The starting design, a helical minibinder of 83 residues, had no well-defined seat on its target, the bacterial transcriptional activator HlyU. All structures and binding effects here were computed, not measured.

Target sequence: MSFLKSLFGGRKPAEDRPPAETGRIEHNGFVIIARPYKVGGEYQTAGLITREIGGVLREHGFVRAERHGTLEAAGDYSLTKGRQIVDQLGERLFD

Starting binder: SKLKKKLEEVKKLAEKNGKEAKKYYKKLKELFEKMEKEGKIEEFEKQFDNLLDMTIYALKYGDLKLYDEDFEETYKNILKKLQ

Predicted structure:
């Protein structure tokens, strides 16, 4: 199941595939998912913030200007920025 | 060029995403034209590429609201140096 799902279910059509998840954390009831992506020789800071509210999964994508030389660094920074966004906006994130 | 191809991609994505997205395309187009007129495309290539990539990502996967501050900071920095 998981092997076949990785081969088929983890790959979307090329035109709309989001970047792969590199890590995730839970912060103040939100789930923050790092999704940095490669740009030339660097990696762009980007991610997704989610929360289930009233039985509905709400999602909010973000991208930041910072780029890093490694995928790991960009992923760590994406999680840090996701926490900052949650701290600043809280539930207004989904307004 | 690479920048022109990405600018065209922004144009196509903005047409699918409405008036706010078209605002960002207009800003990017005008900035690129100013960089061309001033002969400074190479000088700002990395910074402008970053603006294009942020905009493309936001239109595909993100929310224009959250990236706006990063866009404006980079955009204004290029404009300041073109004066």
């Amino acid at each position: 199941m998981s092997f076949l799902k990785s081969l088929f279910g983890g790959r979307k059509p090329a035109e709309d595939r989001p970047p792969a998840e590199t890590g995730r954390i839970e912060h103040n009831g939100f789930v923050i998912i790092a999704r940095p992506y490669k740009v030339g020789g660097e990696y762009q800071t980007a991610g997704l913030i989610t929360r289930e509210i009233g039985g509905v999964l709400r999602e909010h994508g973000f991208v930041r200007a910072e780029r890093h030389g490694t995928l790991e660094a960009a992923g760590d920074y994406s999680l840090t920025k996701g926490r900052q966004i949650v701290d600043q906006l809280g539930e207004r994130l989904f307004d | 060029s690479k920048l022109k191809k990405k600018l065209e991609e922004v144009k196509k994505l903005a047409e699918k995403n409405g008036k706010e997205a078209k605002k960002y395309y207009k800003k990017l187009k005008e900035l690129f034209e100013k960089m061309e007129k001033e002969g400074k495309i190479e000088e700002f290539e990395k910074q402008f590429d970053n603006l294009l990539d942020m905009t493309i990502y936001a239109l595909k996967y993100g929310d224009l609201k959250l990236y706006d501050e990063d866009f404006e900071e980079t955009y204004k920095n290029i404009l300041k140096k073109l004066q």

With the first step, p.Tyr61Phe+p.Gly62Ile, the binder was predicted to bind more tightly. A definite pose emerged, with its Phe61, on helix 3, against target loop residues Arg17 and Pro18, and its Ile62, in the following loop, against target strand residues Gly61 and Phe62. Extra nonpolar surface probably helped, though neither swap could be credited alone. This variant became the incumbent, the design to beat.

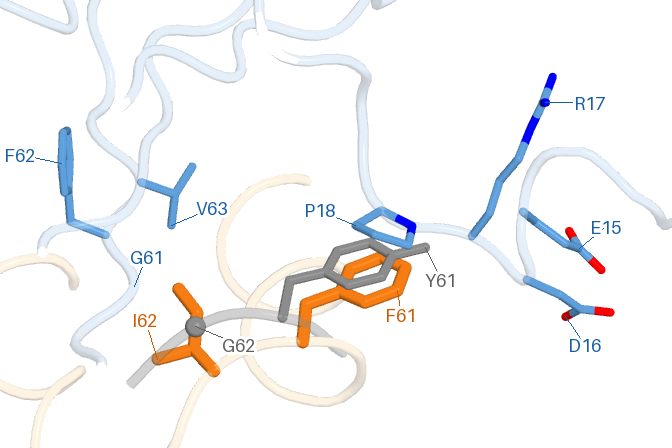
The p.Tyr61Phe+p.Gly62Ile swaps, old side chains gray and new ones orange, with target residues including Arg17, Pro18, Gly61 and Phe62 in blue. Throughout, dashed lines are the polar contacts of just the one model drawn; a bond that most other predictions lack is treated as absent in the text.

The modelled grip of the p.Met54Ile variant loosened. The incumbent's Met54, on helix 3, lay against target Val63, Arg64 and Ala65, whereas the variant could not be placed reliably. A shorter, branched side chain may have fitted that surface less well than flexible methionine.

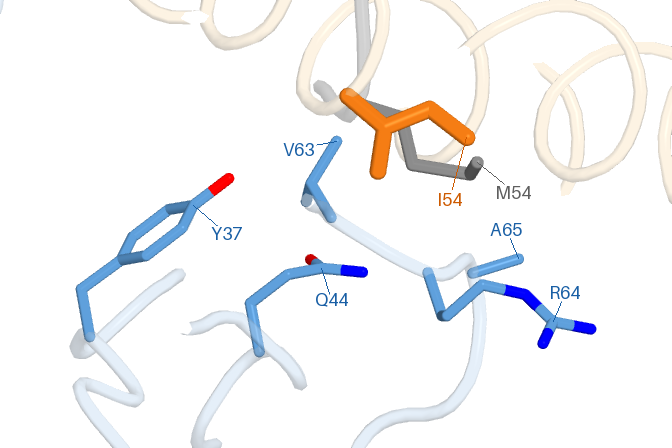
The p.Met54Ile swap beside target Val63, Arg64 and Ala65.

The next step introduced p.Phe61Leu, and predicted affinity fell sharply. The binder's Phe61 had rested on target Arg17 and Pro18, and with leucine the pose became uncertain. Arginine and proline both stack well on flat rings, so hydrophobicity alone was perhaps insufficient.

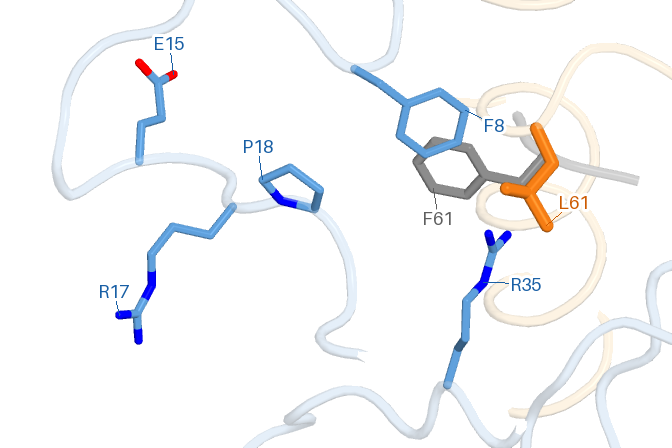
The p.Phe61Leu swap near target Arg17, Pro18 and Arg35.

Set against the incumbent, p.Tyr57Phe was computed to bind far more weakly. The binder's Tyr57, on helix 3, nestled among target Pro19, Tyr37, Ala46 and Val63, and removing just its hydroxyl left no dependable pose. No hydrogen bond had been assigned to that group, so the contacts did not explain the loss.

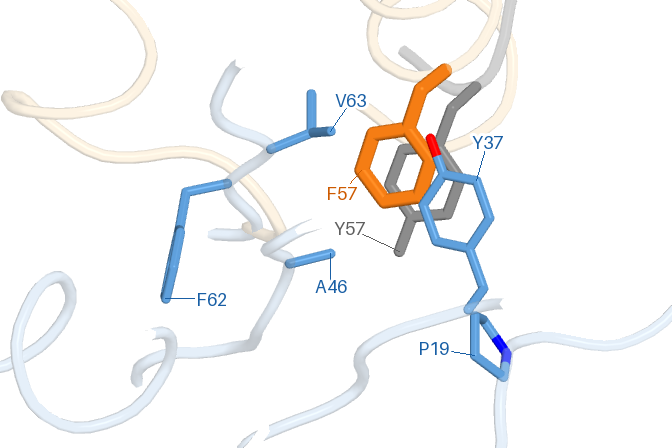
The p.Tyr57Phe variant laid onto the earlier pose, with target Pro19, Tyr37, Ala46 and Val63.

For p.Tyr57Trp+p.Ile62Tyr, the affinity prediction was steeply down. The incumbent's Tyr57 sat by target Tyr37 and Val63, and its Ile62 by target Gly61 and Phe62; the variant found no settled position. Either larger side chain might have crowded the strands.

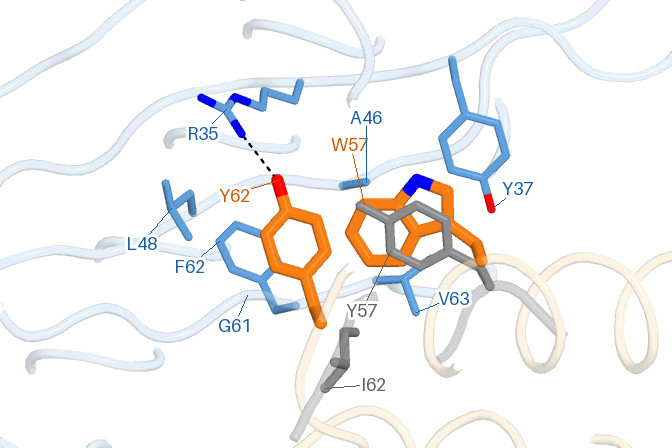
The p.Tyr57Trp+p.Ile62Tyr swaps with target Tyr37, Ala46, Gly61, Phe62 and Val63.

With p.Met54Leu+p.Glu73Asp, the binder was predicted to bind much less tightly, and its placement became unclear. Its Glu73, on helix 4, had made no lasting contact, so suspicion fell on disturbed Met54 packing against target Val63 to Ala65, although the swaps were not separated.

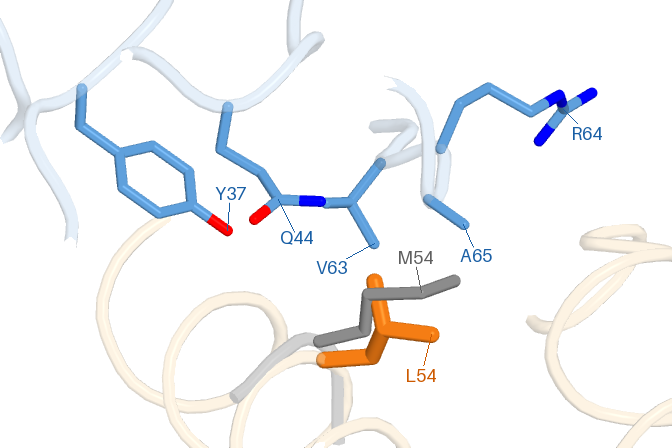
The p.Met54Leu swap beside target Val63, Arg64 and Ala65.

The computed grip of p.Tyr57Asn+p.Lys60His loosened greatly, and no convincing pose remained. The binder's Lys60 had only grazed target Glu15, while its Tyr57 covered the patch around target Tyr37. Trading that ring for a small amide seemed the likelier cause.

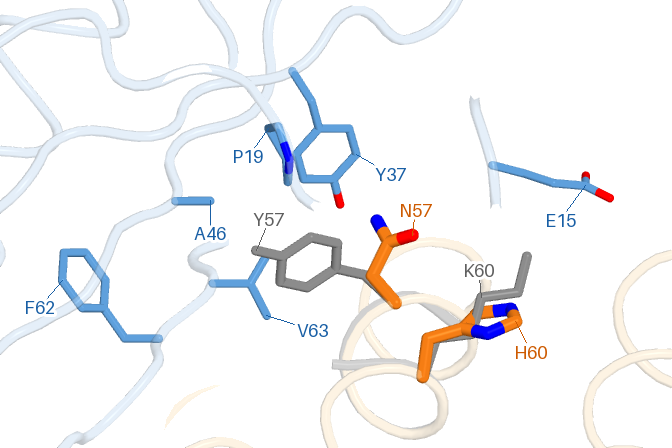
The p.Tyr57Asn+p.Lys60His variant laid onto the earlier pose, with target Glu15, Pro19, Tyr37 and Val63.

The binder next received p.Phe61Gly, and its expected affinity dropped steeply. No side chain remained to meet target Arg17 and Pro18, and the docking became indeterminate. Glycine may also have frayed the end of helix 3.

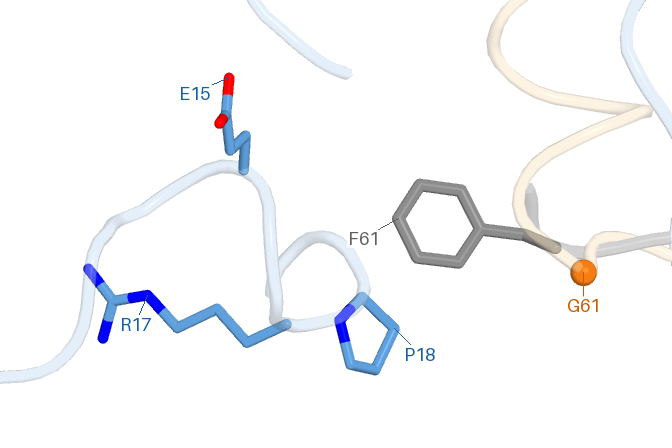
The p.Phe61Gly variant laid onto the earlier pose, with target Glu15, Arg17 and Pro18.

Compared with the incumbent, p.Met54Ile+p.Tyr57Phe was predicted to bind more weakly. Both original side chains had leaned on target Val63, and the variant lacked a clear pose. The penalty was milder than for p.Tyr57Phe alone, which the contacts left unexplained.

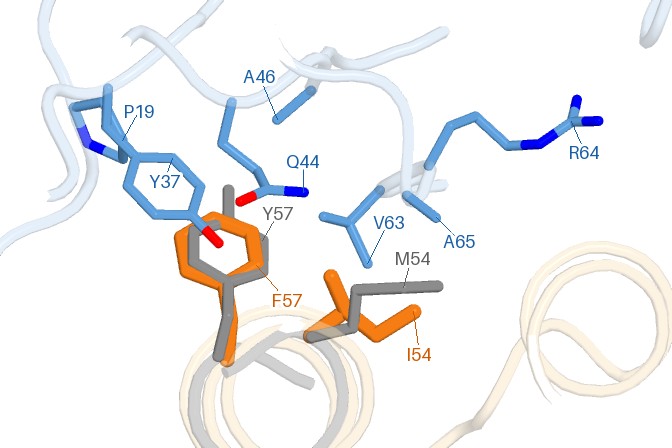
The p.Met54Ile+p.Tyr57Phe swaps with target Pro19, Tyr37, Val63 and Ala65.

For p.Asn50Tyr, predicted affinity was far lower. The binder's Asn50, on helix 3, had hydrogen-bonded to target Gln44, Arg67 and the backbone of Ala65. Tyrosine gave no trustworthy pose, presumably because its ring could not replace a compact amide in that network.

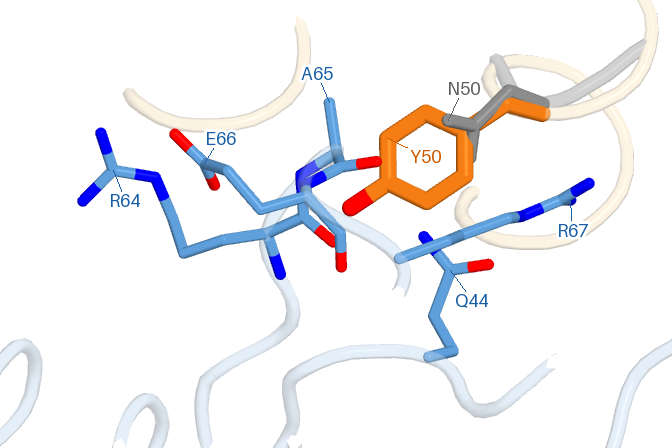
The p.Asn50Tyr variant laid onto the earlier pose, with target Gln44, Ala65 and Arg67.

With p.Thr74Ile, the binder was predicted to bind much more tightly, and this became the incumbent. Position 74, on helix 4, merely brushed target Ala65 before and after, so direct contact did not explain the gain. Isoleucine, more hydrophobic and better suited to helices, may have steadied the binder's fold.

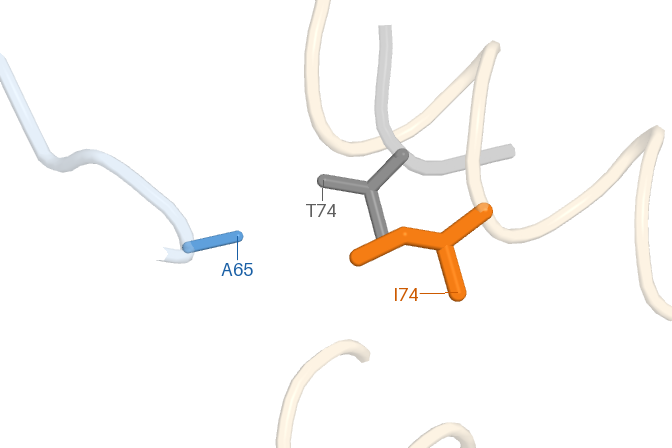
The p.Thr74Ile swap near target Ala65.

The modelled grip of p.Asp68Glu loosened greatly. The binder's loop residue Asp68 had formed a salt bridge with target Arg64, but glutamate kept no stable contact. Binder Lys46 also lost its bridge to target Glu42, Asp53 its packing against target Val39, and Asp70 its hydrogen bond to the target's Ala65 backbone. With charge unchanged, side-chain length apparently mattered.

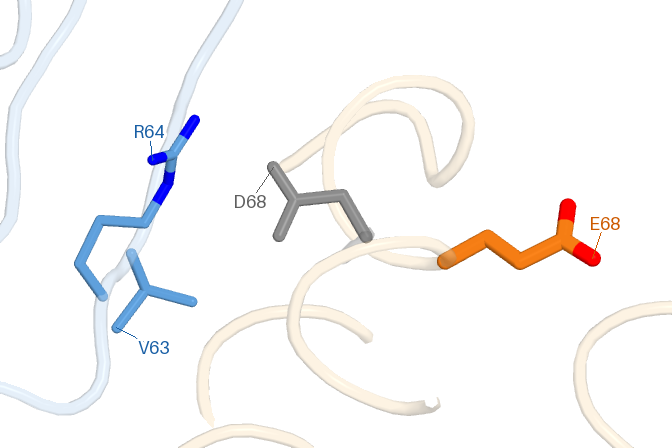
The p.Asp68Glu swap with target Val63 and Arg64.

The p.Phe61Gly swap was then tried on the newer incumbent, and predicted affinity again fell sharply. The ring's contacts with target Asp16, Arg17 and Pro18 vanished, the binder shifted, and its Asp53 left target Val39. This suggested that Phe61 helped position the whole helix.

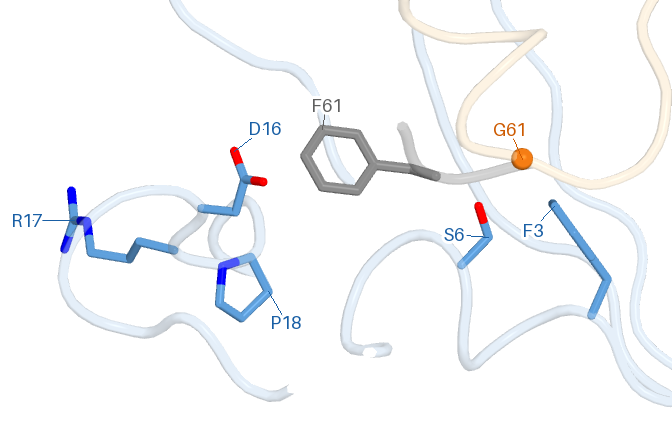
The p.Phe61Gly swap with target Asp16, Arg17 and Pro18.

Against the incumbent, p.Met54Tyr was computed to bind far more weakly. Methionine's fit along target Val63, Arg64 and Ala65 gave way to an unresolved pose. As with isoleucine and leucine, the likely trouble was shape, the site seeming to prefer a slender, unbranched chain.

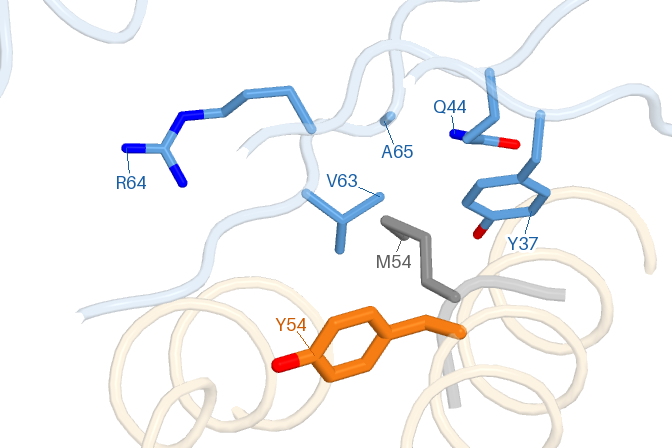
The p.Met54Tyr swap beside target Val63, Arg64 and Ala65.

For p.Tyr67Pro, the affinity prediction was up, and the swap was carried forward. Neither residue at this binder loop position held a contact with the target, but the binder's Ile62 now also reached target Val63. Proline may have stiffened the loop in a helpful conformation.

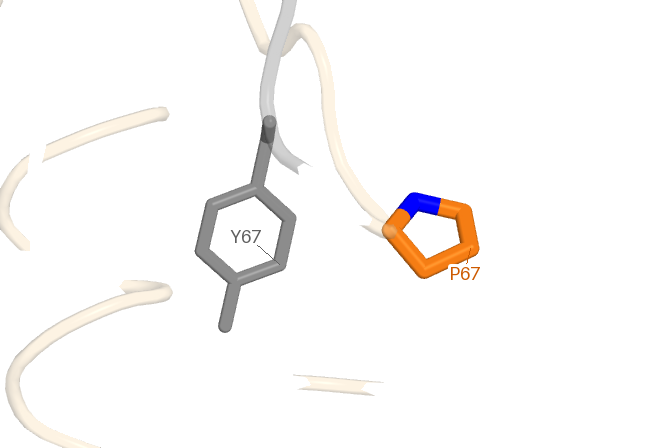
The p.Tyr67Pro swap, with the old binder laid onto the new pose and no target residue near enough to draw.

With p.Asn50Leu, the binder was expected to bind less tightly. Leucine still touched target Ala65 but lost the hydrogen bonds to that residue's backbone and to target Gln44. Target Arg67 lost both its contact with this position and its salt bridge to binder Asp49. Similar size apparently could not make up for the missing amide.

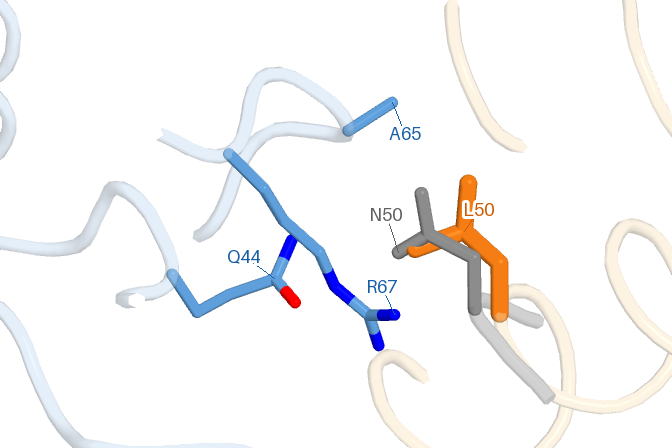
The p.Asn50Leu swap with target Gln44, Ala65 and Arg67.

The predicted grip of p.Ile62Lys slackened severely. Isoleucine had covered target Gly61, Phe62 and Val63, whereas lysine made no persistent contact, and binder Lys60 lost its salt bridge to target Asp16. A charged side chain was probably a poor match for this nonpolar stretch of strand.

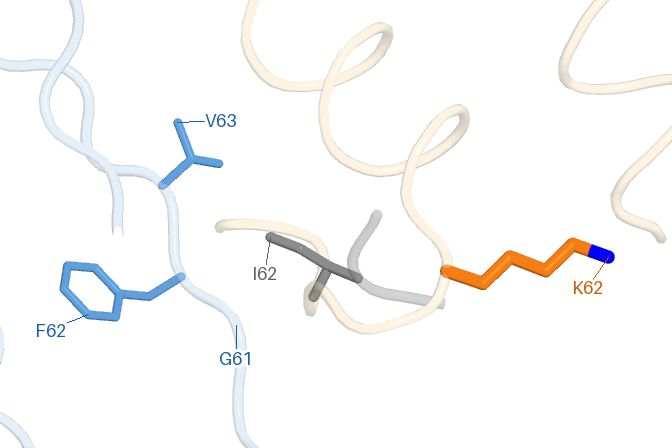
The p.Ile62Lys swap with target Gly61, Phe62 and Val63.

The best design overall carried p.Tyr61Phe+p.Gly62Ile+p.Tyr67Pro+p.Thr74Ile. It had a confidently modelled interface and was predicted to bind far better than the start.

Final binder: SKLKKKLEEVKKLAEKNGKEAKKYYKKLKELFEKMEKEGKIEEFEKQFDNLLDMTIYALKFIDLKLPDEDFEEIYKNILKKLQ

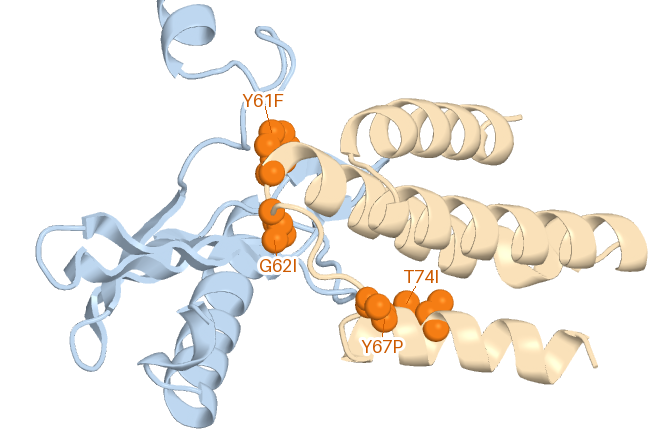
The final complex, target pale blue and binder pale orange, with side chains that differ from the start as orange spheres.

The predictions favored a binder that laid helix 3 and the following loop across the target's strands and adjoining loops. The packing core called for flexible Met54 against target Val63 to Ala65, Tyr57 with its hydroxyl among target Pro19, Tyr37, Ala46 and Val63, aromatic Phe61 on target Asp16 to Pro19, and aliphatic Ile62 on target Gly61 to Val63.

Around that core, they favored a small amide at binder position 50 for target Gln44 and the Ala65 backbone, and a short acid at 68 for target Arg64. Binder Lys46 bridged to target Glu42, Asp49 and Asp53 to target Arg67, and Lys60 to target Asp16, while Asp70 hydrogen-bonded to the target's Ala65 backbone, though none of these five was varied alone. Away from the main contacts, binder Pro67 and Ile74 were preferred, possibly for supporting the fold. The changes to avoid, by these predictions, were branching or a ring at 54, replacing tyrosine at 57, removing the ring at 61, lysine at 62, a hydrophobic residue at 50 and a longer acid at 68.